# Reading a nanobody interface with ferrous iron transport protein A

Our target was bacterial ferrous iron transport protein A: MTLEALAVGTQWRVLGFQKGSADYRKRLLALGVTPGVEFSVSRVAPLGDPIELRLRGAAISVRKGEAQILILEKC

Our starting nanobody, numbered sequentially along its chain, was: QVQLQESGGGLVQPGSSLRLSCAASGFPFSTSAMHWVRQAPGKGPEWVSSISGYNGKTNYATSVKGRFSISRDNPSKTLYLQMNSLRPEDSAVYYCARLILYFKGGGWVLEEYRGQGTQVTVSS

Predicted starting complex, target first:
């Protein structure tokens, strides 16, 4: 089933990262997107990229390709 | 390996109460959001309730709000569903579940990890 996941208003907990680009993982870790963190999706740009996440009281932007390496638990 | 095992179901009369339990192992239960889902014969799964691992926030489907109460005991890795004022339409197999999202094959996949379920039957 194809879902429009990471829609505005949804909340997720980061479980980890899929195998793939080490550069994407490094950037996500640097932005605070680490295993155990919870975030909500606050904005998605018109083309689906970038995606704005709110975590720990701050907003960050991630690229769609970066978000796709996440393994998430729905809150 | 992740394991979930539901128990506490039974055959009861309308208006009765039951308390379901879900024993969990193989994952960080205390920080994981947990869900109850039910499935009646011939129907698709229906989401019932959730409880956050982060702050313990609870949510309920409108069909059960005010009658059902979800709770958890993190030291024992156990999820509960207190079901009060049971109705015949509550009859179903009840599952506790984790909902996991990942990208695969060009799309997002939402996987439901659940146990074998526990049968609740509400009948006169």
């Amino acid at each position: 089933m194809t879902l429009e996941a990471l829609a505005v208003g949804t909340q997720w907990r980061v479980l980890g990262f899929q195998k793939g680009s080490a550069d994407y993982r490094k950037r996500l870790l640097a932005l605070g997107v680490t295993p155990g963190v919870e975030f909500s999706v606050s904005r998605v740009a018109p083309l689906g990229d970038p995606i704005e996440l709110r975590l720990r009281g701050a907003a960050i932007s991630v690229r769609k390709g970066e978000a796709q390496i996440l393994i998430l638990e729905k809150c | 390996q992740v394991q979930l095992q539901e128990s506490g179901g039974g055959l009861v009369q309308p208006g009765s109460s039951l308390r379901l339990s879900c024993a969990a192992s193989g994952f960080p239960f205390s920080t994981s959001a947990m869900h109850w889902v039910r499935q009646a014969p011939g129907k698709g799964p229906e989401w019932v309730s959730s409880i956050s691992g982060y702050n313990g926030k609870t949510n309920y489907a409108t069909s059960v709000k005010g009658r059902f109460s979800i709770s958890r005991d993190n030291p024992s890795k156990t999820l509960y569903l207190q079901m009060n004022s049971l109705r015949p339409e509550d009859s179903a197999v009840y599952y506790c579940a984790r909902l996991i999202l990942y990208f695969k094959g060009g799309g997002w996949v939402l996987e439901e990890y659940r146990g074998q379920g526990t049968q609740v039957t509400v009948s006169s």

Everything said here about structures and binding came from computational prediction, and none of it was measured.

## Candidate 1: S32Y

We began in the binder's CDR1 loop with S32Y, which put a bulky aromatic ring in place of a serine that hydrogen-bonded to the target's Glu73. Modeling suggested that, upon this edit, the binder lost much of its affinity, so serine stayed.

The tyrosine lay against target Leu15, but the hydrogen bond was gone, and binder Ile100 also lost touch with Glu73. The ring was probably too large for this position.

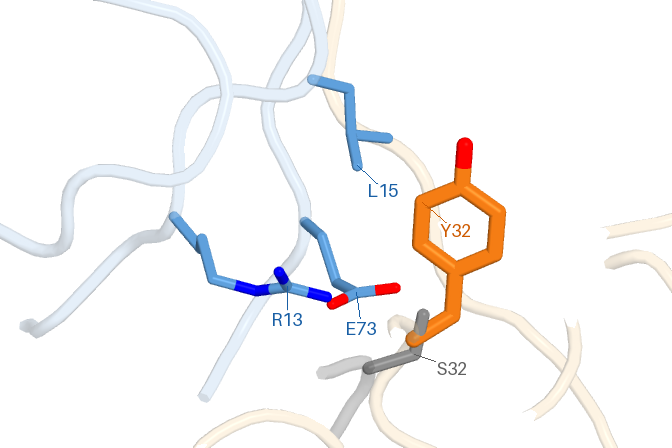
S32Y is shown with the old side chain in gray, the new one in orange, and target Arg13, Leu15 and Glu73 in blue. Dashes in these pictures mark polar contacts in a single prediction; the discussion ignores those that don't recur across predictions.

## Candidate 2: W108V

Over in CDR3, W108V shrank a tryptophan that rested on the target's Ala5, Leu6, Ala67 and Gln68. The prediction was a probable impairment of binding, and a large one.

With valine, the binder could not be placed reliably on the target, leaving us no new contacts to inspect. Presumably such a short side chain could not span the surface that the broad indole ring had covered. We kept tryptophan.

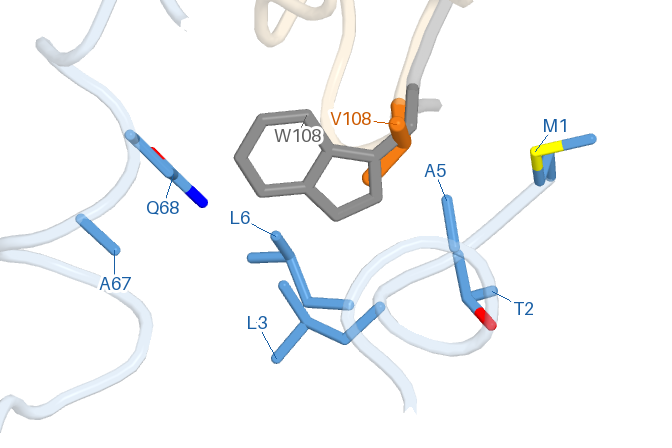
W108V is shown with target Met1, Thr2, Leu3, Ala5, Leu6, Ala67 and Gln68.

## Candidate 3: Y102S

Y102S removed another CDR3 ring, one that only grazed the target's Gln18 and Leu70. Under this edit, predicted affinity held steady, and the starting sequence remained the best design so far.

Serine brushed the same residues just as lightly. The ring apparently contributed little to the interface, a reminder that size alone tells us little about a residue's importance.

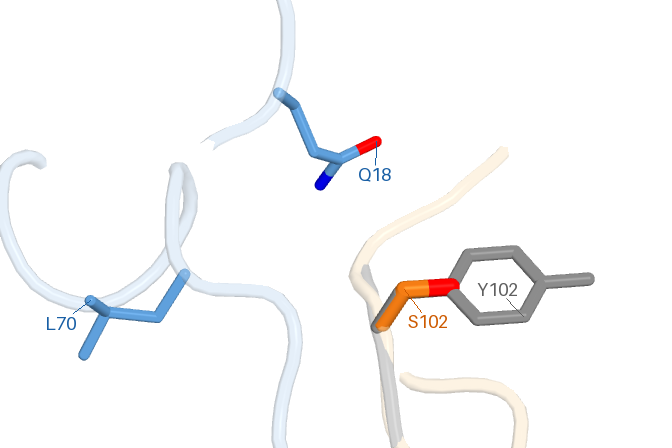
Y102S appears beside target Gln18 and Leu70.

## Candidate 4: A33N

Back in CDR1, A33N replaced an alanine that touched target Cys75 and used its backbone to hydrogen-bond with target Glu73. Predicted binding improved relative to the best design so far, and we carried A33N forward.

Asparagine kept the backbone bond, settled against Glu73 and added a hydrogen bond to the backbone of target Lys74. That bond plausibly explained the gain, since an amide can engage an exposed peptide group as a methyl group cannot.

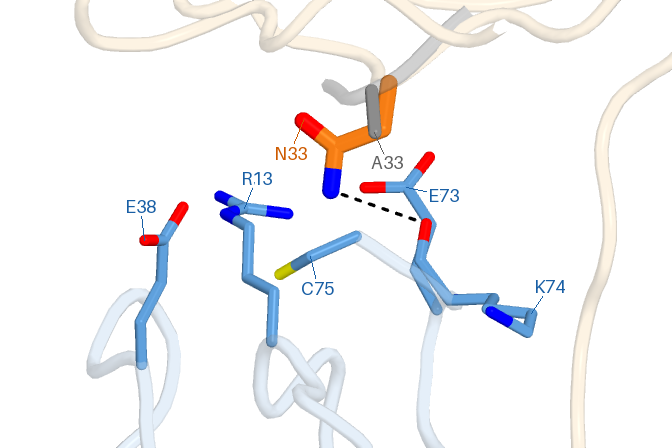
A33N is shown among target Arg13, Glu38, Glu73, Lys74 and Cys75.

## Candidate 5: L110I

L110I moved the branch point of a CDR3 side chain. The leucine had nestled among target Met1, Leu3 and Trp12, with a main-chain hydrogen bond to Met1. Modeling suggested that the binder lost affinity, and we left the edit behind.

Isoleucine held on to Leu3 alone, although binder Leu101 picked up target Ala5. Branching next to the backbone likely spoiled the fit, even with a side chain of the same size.

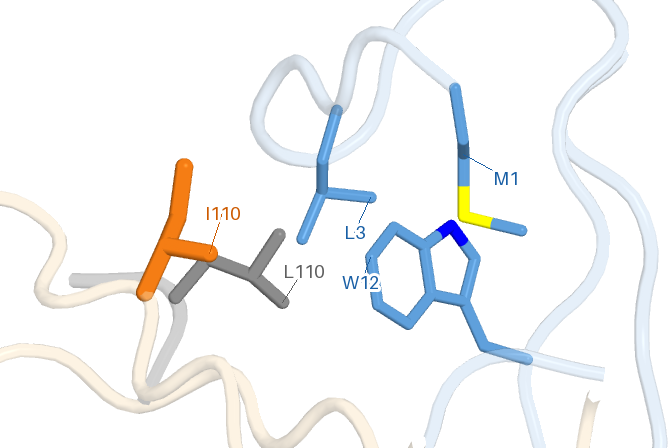
L110I is drawn with target Met1, Leu3 and Trp12.

## Candidate 6: H35Y

Next came H35Y in CDR1, where histidine leaned on the target's Lys74 and hydrogen-bonded to its backbone. The computed verdict was a probable severe impairment, so histidine stayed.

Tyrosine reproduced those interactions, and binder Ser52 even gained a hydrogen bond to target Glu38. However, binder Leu99 lost its backbone bond and packing with Lys74, and binder Leu101 left target Leu6. The longer ring may have kept its own contacts at the expense of CDR3.

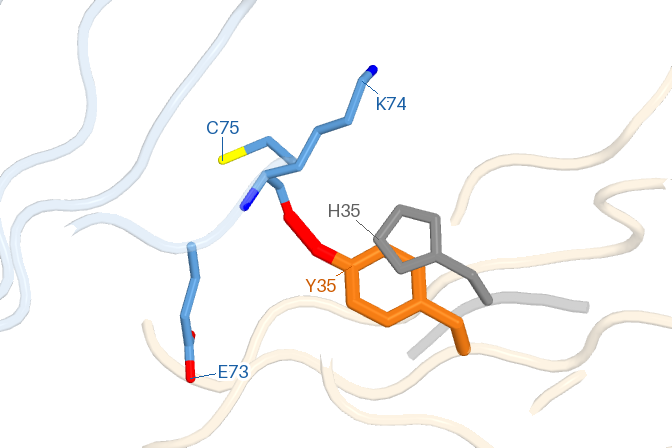
H35Y appears with target Glu73, Lys74 and Cys75.

## Candidate 7: L101T

L101T put a smaller, more polar residue into CDR3. The leucine had sat among target Leu3, Leu6, Trp12 and Leu72, pairing its backbone with that of Leu72. Under this edit, predicted affinity fell sharply, and we kept leucine.

Threonine preserved the backbone pairing and still touched Trp12 and Leu72, but no longer reached Leu3 or Leu6. Binder Leu110 also lost Trp12, while binder Tyr102 gained target Gln18 and Ile71. The likely cost was an underfilled hydrophobic patch.

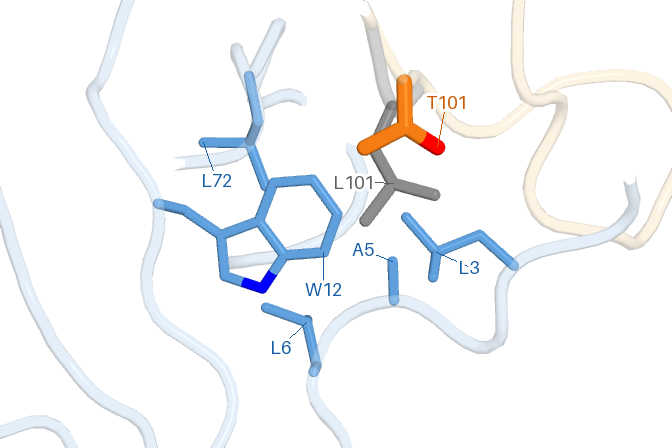
L101T is shown among target Leu3, Ala5, Leu6, Trp12 and Leu72.

## Candidate 8: F103Y

F103Y added a hydroxyl to a CDR3 phenylalanine whose ring lay on target Gln68 and whose backbone hydrogen-bonded to target Gln18. Predicted binding was essentially unchanged relative to the best design so far, which kept its phenylalanine.

Tyrosine made the same contacts. Both residues offer the same ring and backbone, and the hydroxyl seemed to find neither a partner nor an obstacle.

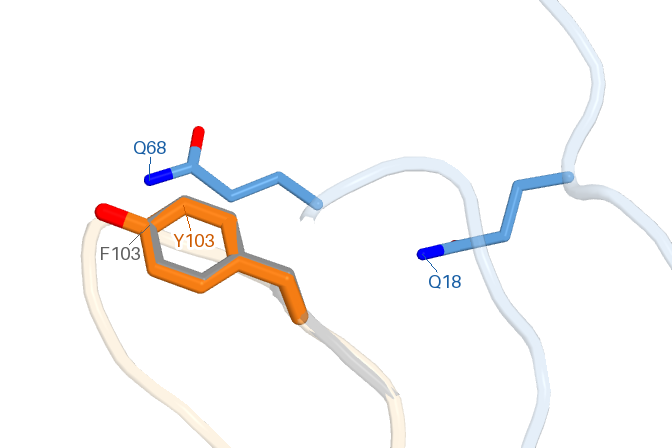
F103Y is drawn beside target Gln18 and Gln68.

## Candidate 9: S32N

With S32N we returned to binder Ser32, which by now only skimmed the target's Glu73. Modeling suggested that, upon this edit, the binder lost affinity, so serine stayed again.

Asparagine lay more fully against Glu73, so the contacts alone did not explain the loss. Taken with the heavier penalty for tyrosine, though, the result suggested that this position grew less comfortable as its side chain grew larger.

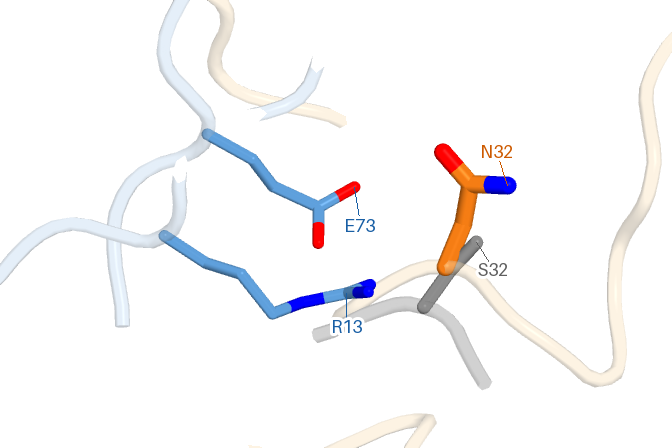
S32N appears with target Arg13 and Glu73.

## Candidate 10: L101R

L101R introduced a long, positively charged side chain where the binder's leucine met target Leu3, Leu6, Trp12 and Leu72. The prediction pointed to a major impairment of binding, and the edit was dropped.

No dependable arrangement of the complex emerged. Burying a charge among nonpolar groups is costly, and together with threonine, arginine suggested that this patch called for a well-fitting hydrophobic residue.

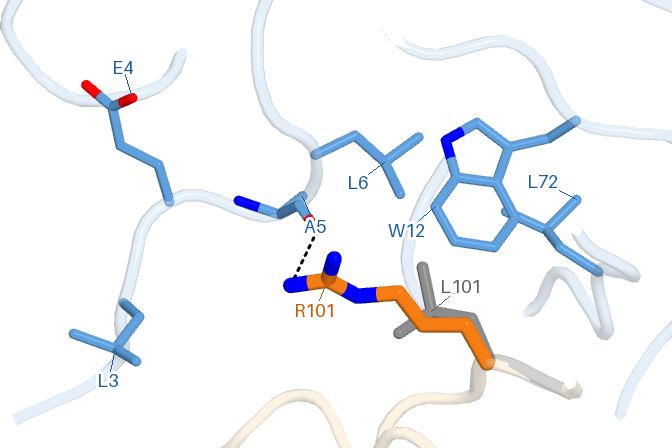
L101R is shown with target Leu3, Glu4, Ala5, Leu6, Trp12 and Leu72.

## Candidate 11: T31I

T31I made a CDR1 position more hydrophobic, replacing a threonine in glancing contact with target Arg13 and Glu73. Under this edit, computed affinity stayed about level, and we kept threonine.

The isoleucine's backbone hydrogen-bonded to Arg13, and binder Ser52 bonded to target Glu38, while binder Leu101 slipped off target Leu6. These changes may have offset one another, and the new side chain itself found no clear role.

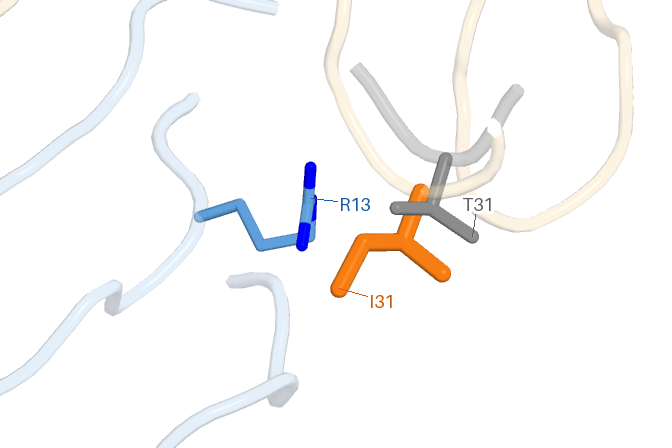
T31I is drawn next to target Arg13.

## Candidate 12: G107K

G107K placed a lysine in CDR3 where glycine had made no lasting contact with the target. Binding was predicted to improve relative to the best design so far, and G107K joined A33N.

Lysine rested against target Thr2, although binder Leu101 lost target Leu6. The long side chain probably extended the interface along the target's N-terminal strand. Target Glu4 was nearby, but no salt bridge appeared, so we could not credit the charge.

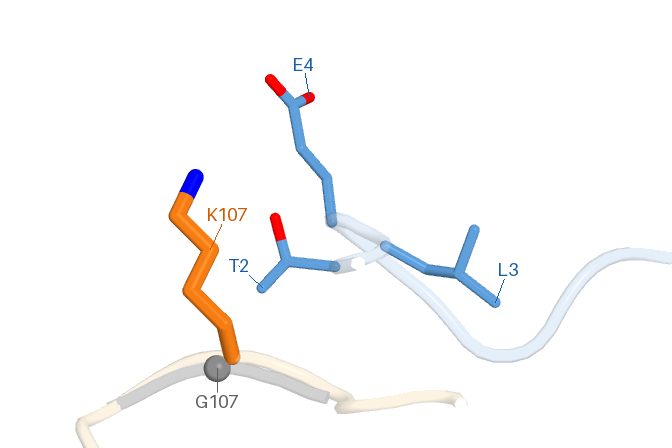
G107K appears alongside target Thr2, Leu3 and Glu4.

## Candidate 13: R98H

At the base of CDR3, R98H replaced an arginine that formed a salt bridge with the target's Glu73. Modeling suggested that the binder lost a great deal of affinity, and arginine stayed.

Histidine, shorter and mostly uncharged, found no stable partner. The binder shifted on the target, its His35 letting go of target Lys74 and its Ile100 leaving target Leu15. The salt bridge thus seemed to help position the whole binder.

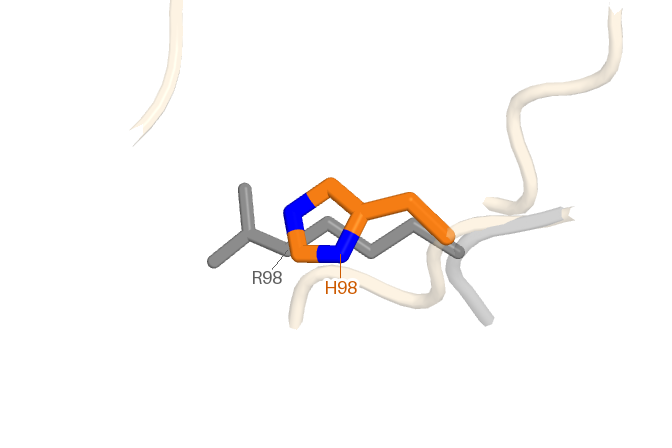
R98H is shown with the old binder laid onto the new pose and no target residue near enough to draw.

## Candidate 14: L99W

One position along, L99W enlarged a leucine that lay against target Lys74 and shared a backbone hydrogen bond with it. The computed verdict was a probable improvement, and we carried L99W forward with A33N and G107K.

Tryptophan kept those interactions. Elsewhere, binder Ser52 gained a hydrogen bond to target Glu38, and binder Ile100 lost target Leu15. The indole may have offered a broader face to the lysine's aliphatic chain, though the contacts did not settle the matter.

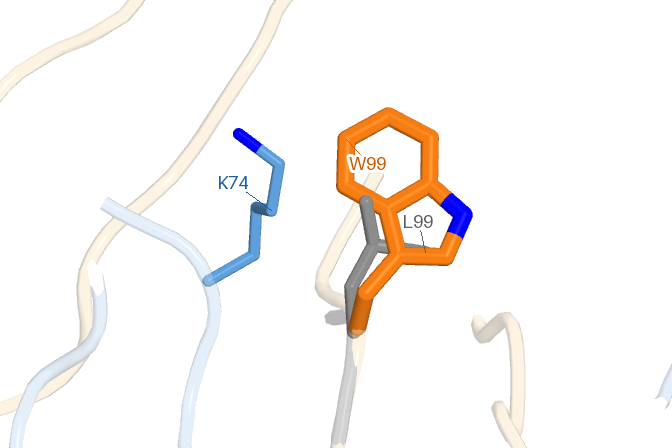
L99W is drawn beside target Lys74.

## Candidate 15: H35W

H35W brought tryptophan to a CDR1 position facing that same target residue, Lys74, whose backbone was hydrogen-bonded to the histidine. Predicted binding weakened greatly relative to the best design so far, so we kept histidine.

Tryptophan pressed against target Lys74 and Cys75 but made no hydrogen bond. As with tyrosine, a larger ring apparently could not stand in for a compact, well-placed polar one.

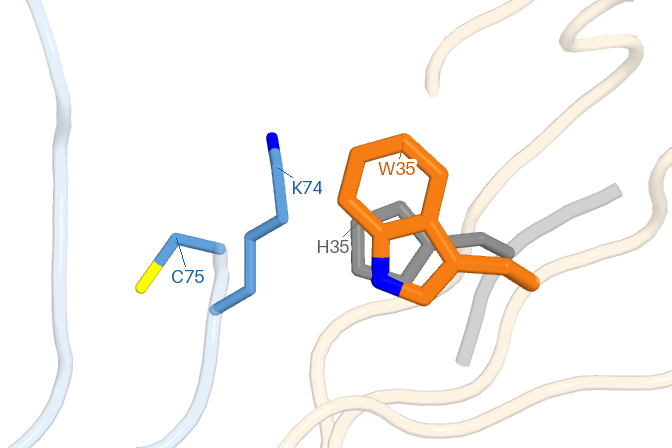
H35W appears with target Lys74 and Cys75.

## Candidate 16: Y54L

In CDR2, Y54L exchanged a tyrosine that lightly brushed target Arg13, Gly36 and Glu38. Modeling suggested that, upon this edit, the binder retained about the same affinity, and tyrosine stayed.

Leucine settled against Glu38, while binder Ser52 lost its hydrogen bond to that residue. This looked like an even trade of a polar interaction for a little packing.

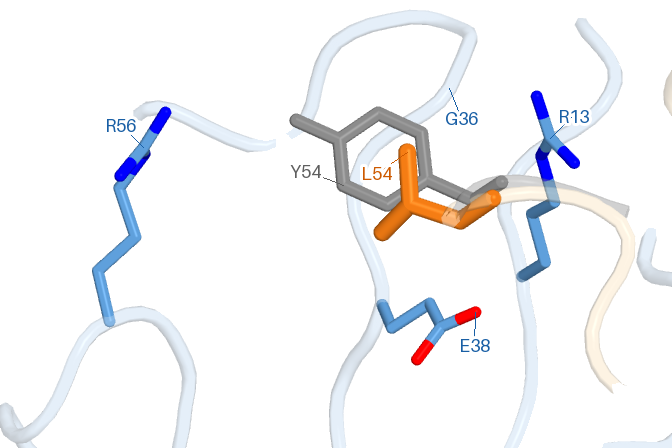
Y54L is shown among target Arg13, Gly36, Glu38 and Arg56.

## Candidate 17: H35E

H35E put a negative charge in place of the binder histidine that bonded to the backbone of target Lys74. The prediction was a probable steep loss of binding, and we set the edit aside.

Glutamate formed a salt bridge with Lys74, but the backbone bond vanished, as did the bond from binder Ser52 to target Glu38. The charge pair may not have repaid the cost of stripping water from a carboxylate. Every replacement here pointed to histidine's particular combination of shape and hydrogen bonding.

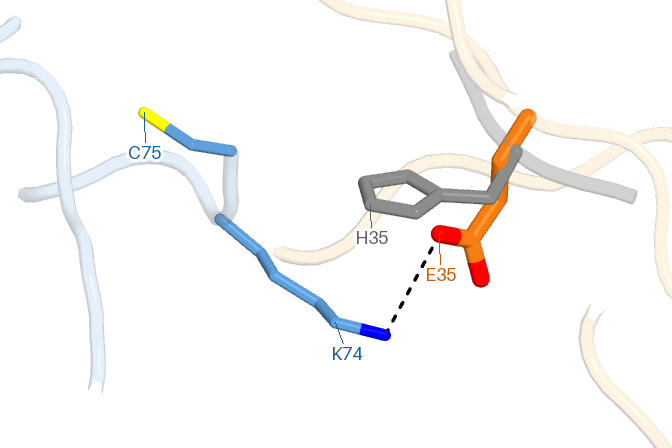
H35E is drawn with target Lys74 and Cys75.

## Candidate 18: Y102F

Y102F took the hydroxyl off the CDR3 tyrosine that sat at the fringe of target Gln18 and Leu70. Under this edit, expected affinity held steady, and the best design so far stood.

Phenylalanine made the same faint contacts. Since serine had also been tolerated, neither the hydroxyl nor the ring appeared to matter much here.

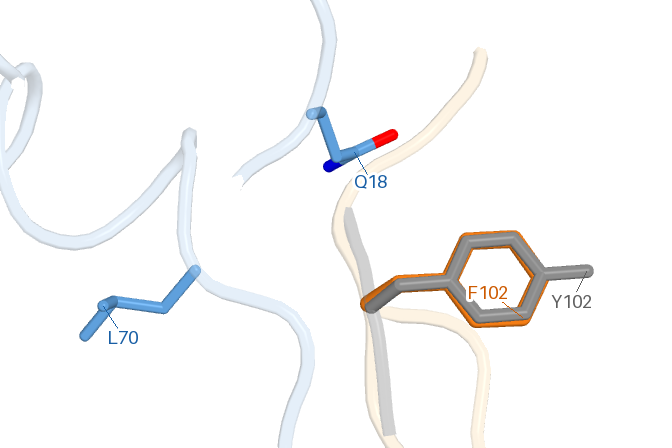
Y102F appears beside target Gln18 and Leu70.

## Candidate 19: W108I

W108I substituted isoleucine for the CDR3 tryptophan, which now covered target Leu3, Ala5, Leu6, Ala67 and Gln68 and paired its backbone with Leu3. Predicted binding weakened relative to the best design so far, and tryptophan stayed.

Isoleucine still touched Leu3, Ala5 and Leu6, but lost the backbone bond and the helical residues Ala67 and Gln68. Binder Lys107 left target Thr2, and binder Leu110 lost its bond to target Met1, although binder Leu101 gained Ala5 and binder Phe103 gained Ala67. Like valine, isoleucine was probably too small to bridge the target's N-terminal segment and that helix.

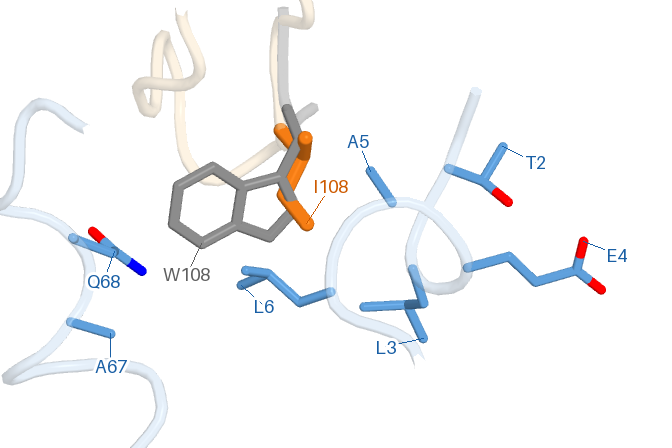
W108I is shown with target Thr2, Leu3, Glu4, Ala5, Leu6, Ala67 and Gln68.

## What this target wanted from a binder

The best design overall combined A33N, G107K and L99W. It had a confidently modeled interface and was predicted to bind far better than the start.

Its sequence was: QVQLQESGGGLVQPGSSLRLSCAASGFPFSTSNMHWVRQAPGKGPEWVSSISGYNGKTNYATSVKGRFSISRDNPSKTLYLQMNSLRPEDSAVYYCARWILYFKGGKWVLEEYRGQGTQVTVSS

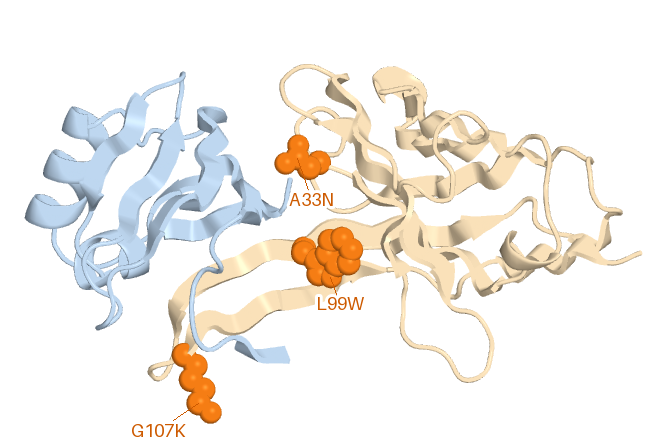
The whole final complex is shown with the target in pale blue, the binder in pale orange and the side chains that differ from the start as orange spheres.

The predictions favored precise polar contacts at the target's C-terminal end. On the binder, that meant Arg98 for a salt bridge to target Glu73, Asn33 and His35 for hydrogen bonds to the backbone of target Lys74, and a broad ring at position 99 to lie against that lysine. Binder Trp99 and Leu101 also paired their backbones with this target strand.

Around the target's N-terminal segment and Trp12, they favored hydrophobic side chains of particular shapes: leucine at binder positions 101 and 110, and tryptophan at 108, reaching across to target Ala67 and Gln68. Lysine was preferred to glycine at binder position 107, while positions 31, 54, 102 and 103 tolerated the edits tried without benefiting from them.

Finally, the predictions argued against enlarging binder Ser32, replacing His35 or Arg98, putting a polar or charged residue at 101, shrinking Trp108 or moving the branch at 110. A new contact, even a salt bridge, was no guarantee of better predicted binding when it displaced an existing fit.